# Reshaping a minibinder against a ciliate transmembrane protein

Our target was a transmembrane protein from Oligohymenophorea, or possibly one domain of it: MRKIAIILIACTVFCAANPQPESTENHQQVLAAGNTQTVLASCFTDQIGMRDNNLYAGNNYAELSINYLNKDFKALGGLPFGYKLQITYKGRSIIATKGDVGAGGPSHPKIDIHKKAAQALGINNCDNFLDQVQIQFIG

We began with this 77-residue minibinder: MSPPRRRRLRYLRRKILLYAKILEKYDAMLARIRKAMSRAPPSQKDELRLKAIKVIKRARRYFKKLMRAMKEYDRLA

Predicted complex (target, then binder):
Amino acid sequence: MRKIAIILIACTVFCAANPQPESTENHQQVLAAGNTQTVLASCFTDQIGMRDNNLYAGNNYAELSINYLNKDFKALGGLPFGYKLQITYKGRSIIATKGDVGAGGPSHPKIDIHKKAAQALGINNCDNFLDQVQIQFIG
Amino acid sequence: MSPPRRRRLRYLRRKILLYAKILEKYDAMLARIRKAMSRAPPSQKDELRLKAIKVIKRARRYFKKLMRAMKEYDRLA
Repeated sequence: MRKIAIILIACTVFCAANPQPESTENHQQVLAAGNTQTVLASCFTDQIGMRDNNLYAGNNYAELSINYLNKDFKALGGLPFGYKLQITYKGRSIIATKGDVGAGGPSHPKIDIHKKAAQALGINNCDNFLDQVQIQFIG
Repeated sequence: MSPPRRRRLRYLRRKILLYAKILEKYDAMLARIRKAMSRAPPSQKDELRLKAIKVIKRARRYFKKLMRAMKEYDRLA
């Protein structure tokens, strides 16, 4: 008998992966190049996430898997639920939290932005959104 | 294990394998579309983007089916 595991958990955060340089300790504007990425994003409209949570309560994103046969949900390295990203699109920025996971793969987006969060970014047509966004790892 | 429970587990296993195969095909389709998008002139990228979105939406639906089937399988096994 084989149990099919669903990877629900959080990996360790890589916020620690800021090796460099110069750093600086400028807390309000600490934007290391390693903390900021441009990633492909899509949009989704589910009411309830995998943990039975209301995805319309707040601004949510889903971290997608990197392997469509292995539900690893590690397209950003396996962030814990509740992990905050700053998402920037065409001059607008929001803070969104990880509230879900979803289908990914080598050819898929790395995140799926929930409709409510997308609307706050000025994305008015979730059903037809597929574009690059900037993300910053907050924690 | 009761016979109805064993029959349900076999059914769920078949569905899980089917959905996984469907998801694999959609990822291959998406790879081809994204490669075409990277090579296309700007005037053609919008049509390719809409095709990619349709593939992603179909994959999302089958992924939900897969996850629900796997969750029920684990609960019954």

Let's start at the site. The binder's first helix lay against the target's loop residues Y68, S107 and H108, and reached L40. Its second helix ran from the target's P109, N128 and L130, past F44 and the acidic D112 and D46, to a patch formed by M50, K71 and F73.

All structures and binding effects here were predicted, not measured. At each step, a script made substitutions in the best design so far, and the result was compared with that design.

## 1. D27M

D27M, in the first helix, ranked level with the starting design, which we kept. Aspartate had hydrogen-bonded to the target's H108 and S107 backbone. Methionine lost those bonds but still touched target Y68 and H108. Meanwhile, binder K64 reached target M50 and formed a salt bridge with target D100, perhaps compensating.

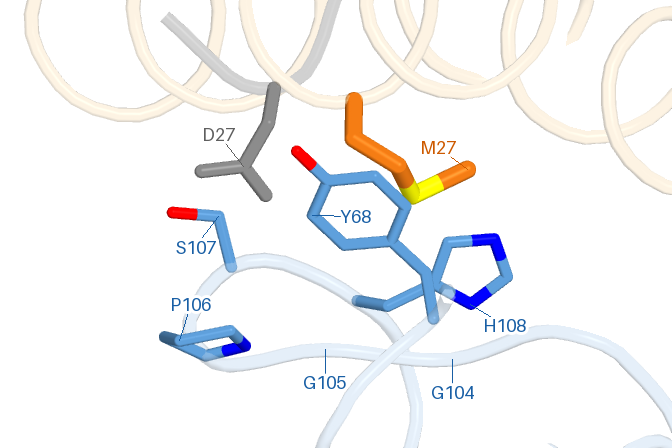
D27M beside target Y68, S107 and H108, with the old side chain gray, the new one orange and target residues blue. Here and below, any dashes link polar atoms that lie close in one sampled model; the discussion ignores those that don't recur across predictions.

## 2. D27Y

D27Y ranked worse and was dropped. Tyrosine kept only the contact with target Y68, and the binder shifted, making new contacts along its second helix. Since methionine had lost the same hydrogen bonds without penalty, the bulky ring was the likelier problem.

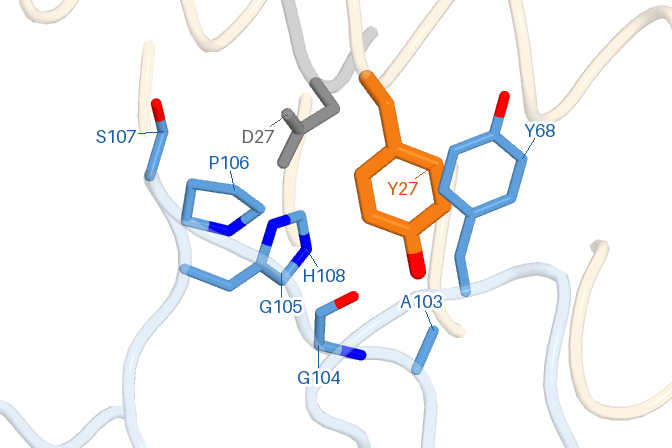
D27Y with target Y68 and the loop from A103 to H108.

## 3. I56S

I56S was strongly disfavored by the calculation, so isoleucine stayed. From the second helix, it had rested against target P109 and L130. With serine, the binder could not be placed reliably, suggesting that this greasy patch needed a larger, nonpolar partner.

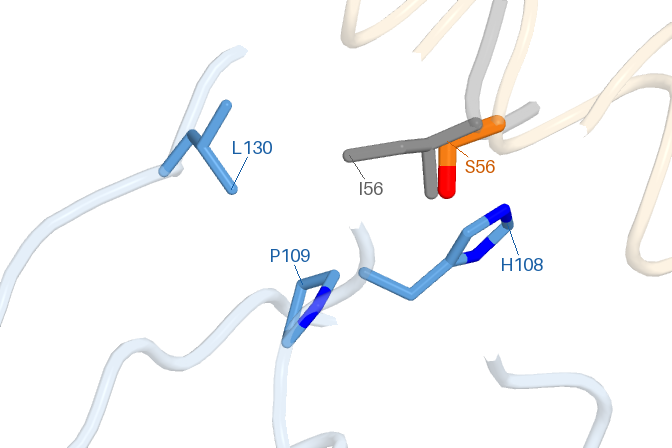
I56S near target H108, P109 and L130.

## 4. D27L

D27L scored about the same as the starting design and was not adopted. Leucine touched target Y68 but gave up S107 and H108. Binder K64 again found target M50 and D100, and binder R68 also reached M50, possibly offsetting the loss.

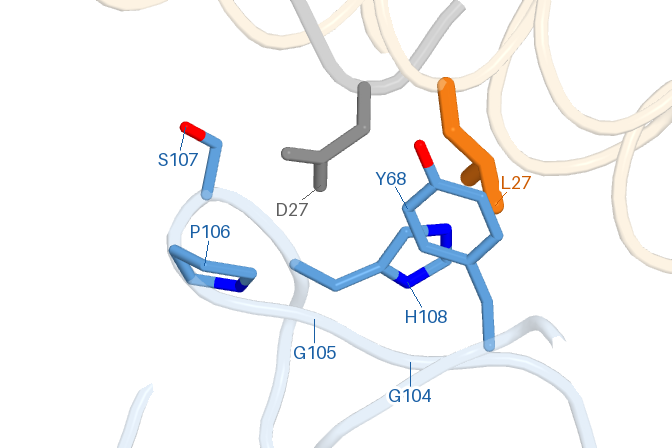
D27L alongside target Y68, S107 and H108.

## 5. D27Q

D27Q also ranked about even, leaving aspartate in place. Although polar, glutamine reproduced none of aspartate's hydrogen bonds and simply leaned on target Y68. Binder K64 made the same gains, while binder R49 left target L130. At this stage, then, position 27 tolerated several chemistries.

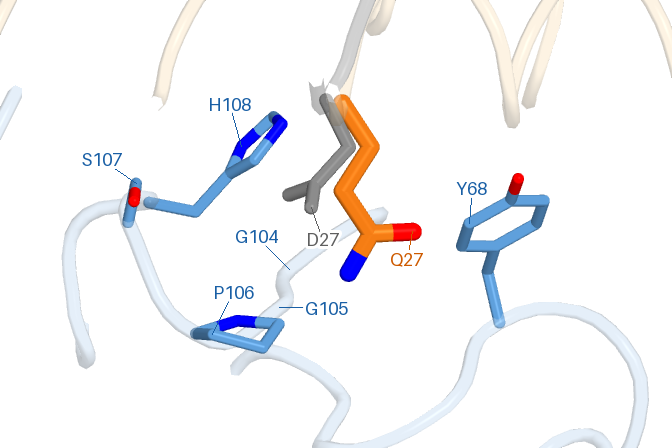
D27Q with target Y68 and the loop from G104 to H108.

## 6. I56L+K57R

I56L+K57R left the ranking essentially unchanged, and neither was kept. Leucine held target P109 and L130 and added H108, consistent with a need for hydrophobic bulk there. Arginine preserved lysine's hydrogen bond to the backbone of target D127, but lost the salt bridge and close packing. Opposing effects may have cancelled.

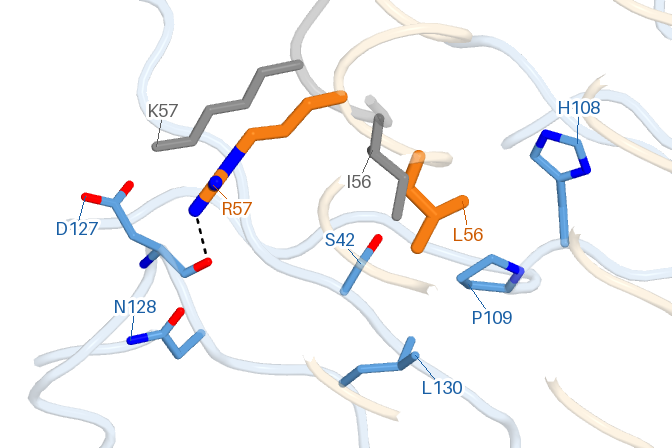
I56L+K57R among target H108, P109, D127 and L130.

## 7. E24H

E24H scored on a par with the starting design and was set aside. Glutamate and histidine both lay against target Y68, so the negative charge on this first-helix residue seemed dispensable.

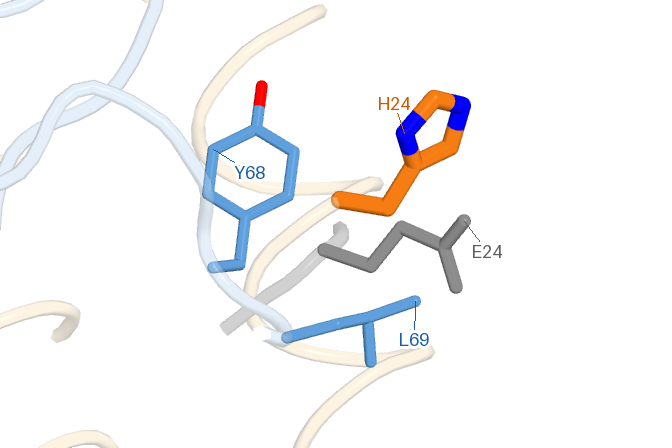
E24H beside target Y68 and L69.

## 8. E24K+M67F

E24K+M67F ranked better and became the best design so far. Lysine only grazed target Y68, where glutamate had rested. On the second helix, phenylalanine kept methionine's contacts with target M50 and F73 but released K71. Binder A20 also met target L69, and binder D27 settled against target S107.

An aromatic ring plausibly suited the nonpolar M50 and F73, but we could not credit either substitution alone.

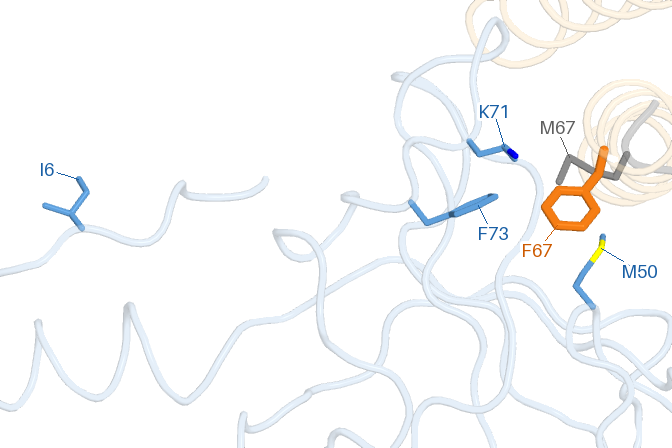
M67F with target M50, K71 and F73.

## 9. D27T+R60A

D27T+R60A scored far below the best design so far and was discarded. Aspartate had hydrogen-bonded to target Y68, S107 and H108. Arginine had covered target F44 and paired with the acidic D46 and D112. With both replaced, no dependable binding arrangement emerged, perhaps because each helix lost a polar anchor at once.

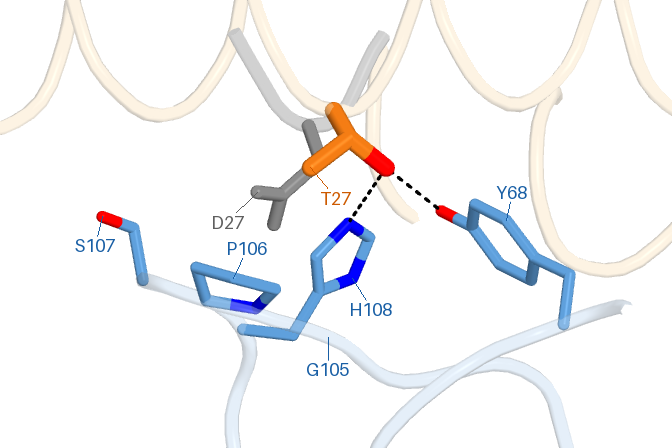
D27T near target Y68, S107 and H108.

## 10. A31E

A31E was disfavored by the calculation, and alanine remained. Both side chains, on the first helix, only skimmed target S107, so the local contacts did not explain the result. Farther off, the packing that binder A20 and D27 had gained in step 8 disappeared.

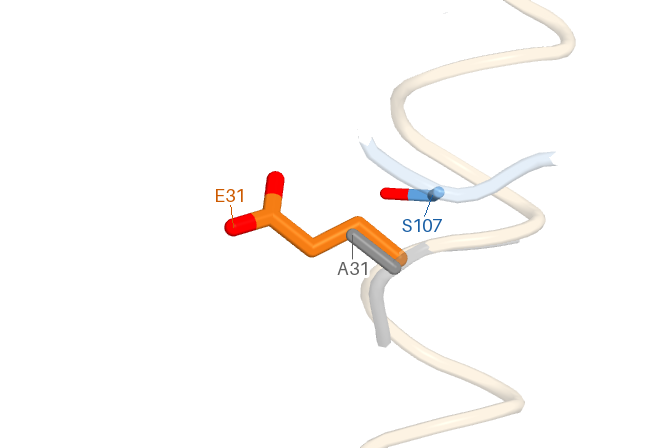
A31E beside target S107.

## 11. A59S

A59S was favored by the calculation and carried forward. Alanine, on the second helix, had scarcely reached target A103 and H108. Serine's hydroxyl hydrogen-bonded to H108 and sat against it, so both helices now held that histidine, a likely source of the gain. Elsewhere, binder L66 met target N70, while binder A20 left target L69.

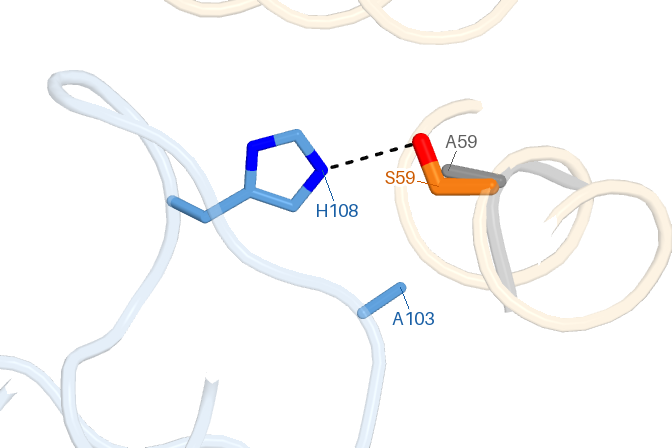
A59S with target A103 and H108.

## 12. D27Y

D27Y, tried in this new setting, ranked far worse and was rejected. Aspartate had by now been hydrogen-bonding to target H108 and to both the side chain and backbone of S107. Tyrosine traded these for a backbone bond to target G104, and binder S59 lost H108 altogether. The ring probably cost more than before because it disturbed a more developed network.

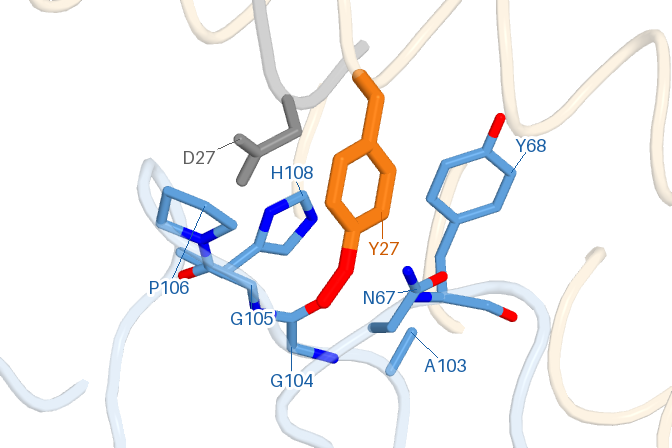
D27Y among target Y68, G104 and H108.

## 13. R60F

R60F scored far below the best design so far, so arginine stayed. It had supplied a salt bridge to target D112, a hydrogen bond to the C43 backbone and contact with F44. Phenylalanine touched only target A103. This spot apparently called for positive charge and hydrogen-bond donors, which the ring lacked.

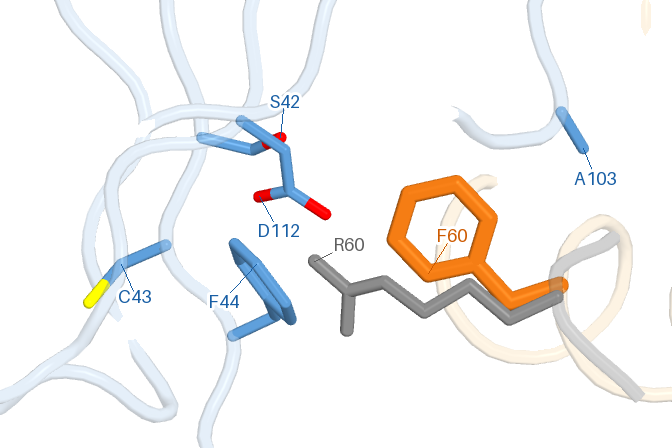
R60F with target C43, F44, A103 and D112.

## 14. L23D+K24R

L23D+K24R ranked worse and was not retained. Both first-helix positions touched target Y68 before and after, although binder S59 fitted less closely against target H108 and binder L66 left target N70. Aspartate may have been a poorer neighbor than leucine for the tyrosine ring, but the pair left that unresolved.

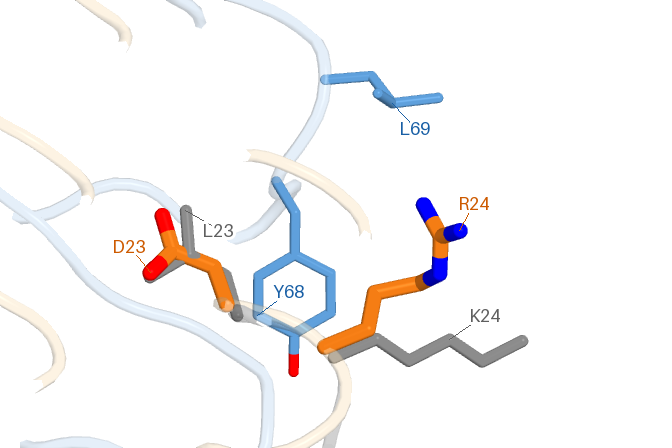
L23D+K24R beside target Y68 and L69.

## 15. L30Q+S59N

L30Q+S59N was heavily disfavored by the calculation, and both were dropped. Glutamine kept leucine's contacts with target S107 and H108 and added a bond to the S107 backbone, while binder D27 lost its own bond to that backbone. Asparagine touched target H108 without serine's hydrogen bond. Either substitution could have upset the geometry around this loop.

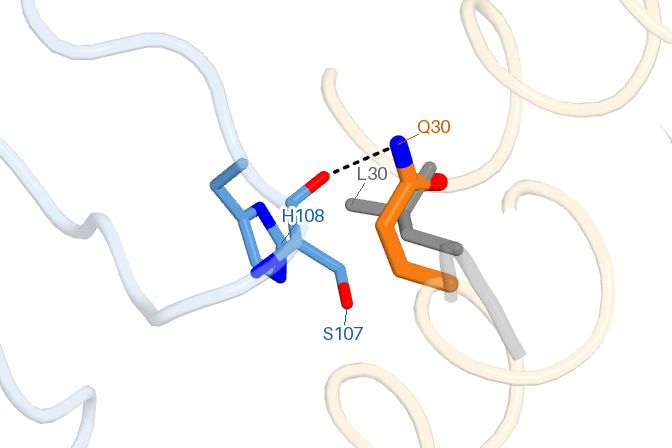
L30Q next to target S107 and H108.

## 16. A20F

A20F ranked far worse and went no further. Alanine, on the first helix, had been at the fringe of target Y68 and L69. Phenylalanine reached L69, but binder D27, S59 and L66 lost packing against target S107, H108 and N70, respectively. The larger side chain may have pried the interface loose.

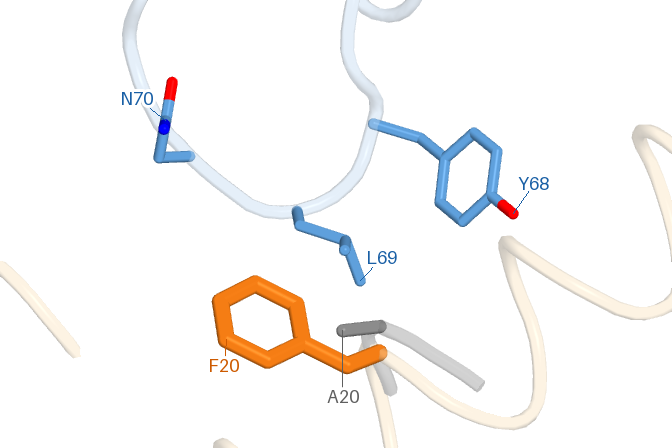
A20F near target Y68, L69 and N70.

## 17. R49S+S59A

R49S+S59A scored far below the best design so far, which stood. Arginine, on the second helix, had bonded to the backbone of target N128 and lain along L130; serine hardly reached L130. Alanine gave up the bond to target H108. Undoing step 11 probably explained part of the drop, though R49S was never tested alone.

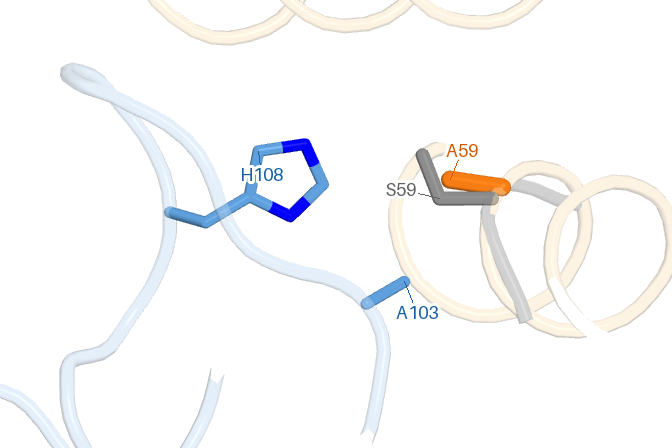
S59A beside target A103 and H108.

## 18. L66Q

L66Q scored above the best design so far and was kept. Leucine, on the second helix, had simply rested against target N70. Glutamine maintained that contact and hydrogen-bonded to both N70 and the backbone of target Y68, so an amide seemed the better match for this polar loop. Binder A20 also gained contact with target Y68, and binder M70 with target L69.

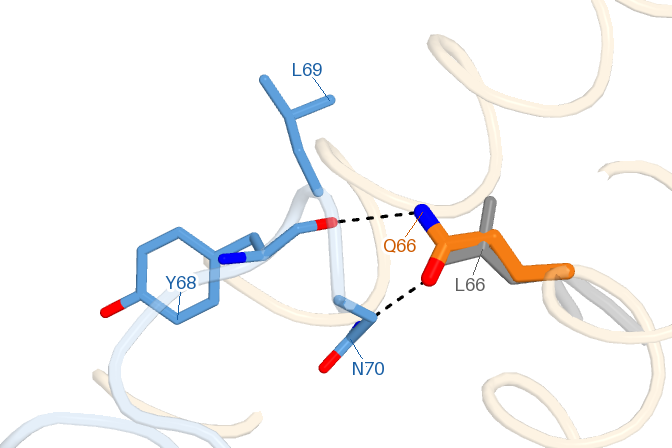
L66Q with target Y68, L69 and N70.

## What this target wanted from a binder

The overall best design carried E24K+A59S+L66Q+M67F. It ranked far better than the start, and its interface was predicted with confidence.

Here is its sequence: MSPPRRRRLRYLRRKILLYAKILKKYDAMLARIRKAMSRAPPSQKDELRLKAIKVIKRSRRYFKKQFRAMKEYDRLA

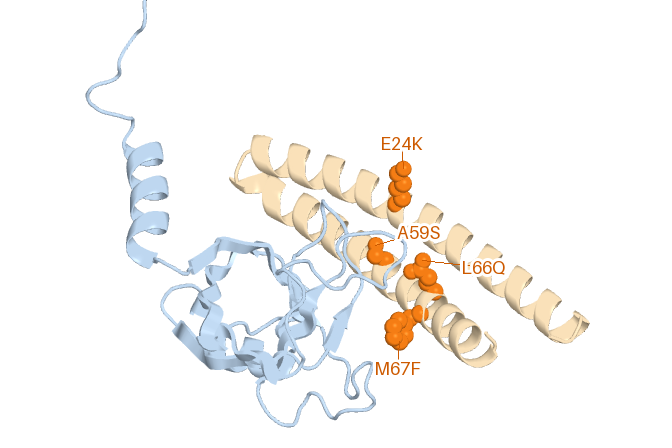
The whole final complex, with the target pale blue, the binder pale orange and side chains that differ from the start as orange spheres.

So what should you take away? The predictions favored compact polar side chains around the target's S107 and H108: aspartate at binder position 27 and serine at 59, with L30 alongside. They favored arginine at 60, facing target D112 and F44, and glutamine at 66, bonding to the target's loop at Y68 and N70.

Between and beyond those anchors, they favored hydrophobic packing, with isoleucine or possibly leucine at 56 against target P109 and L130. The best design also set binder R49 and I53 against target N128 and L130, and binder F63 and F67 against target M50 and F73, although their individual contributions were not isolated. Position 24 appeared permissive.

The predictions argued against aromatic rings at binder positions 20, 27 and 60, serine at 56 and glutamate at 31. Above all, an extra contact tended not to pay when it loosened the binder's hold on the target's S107 and H108.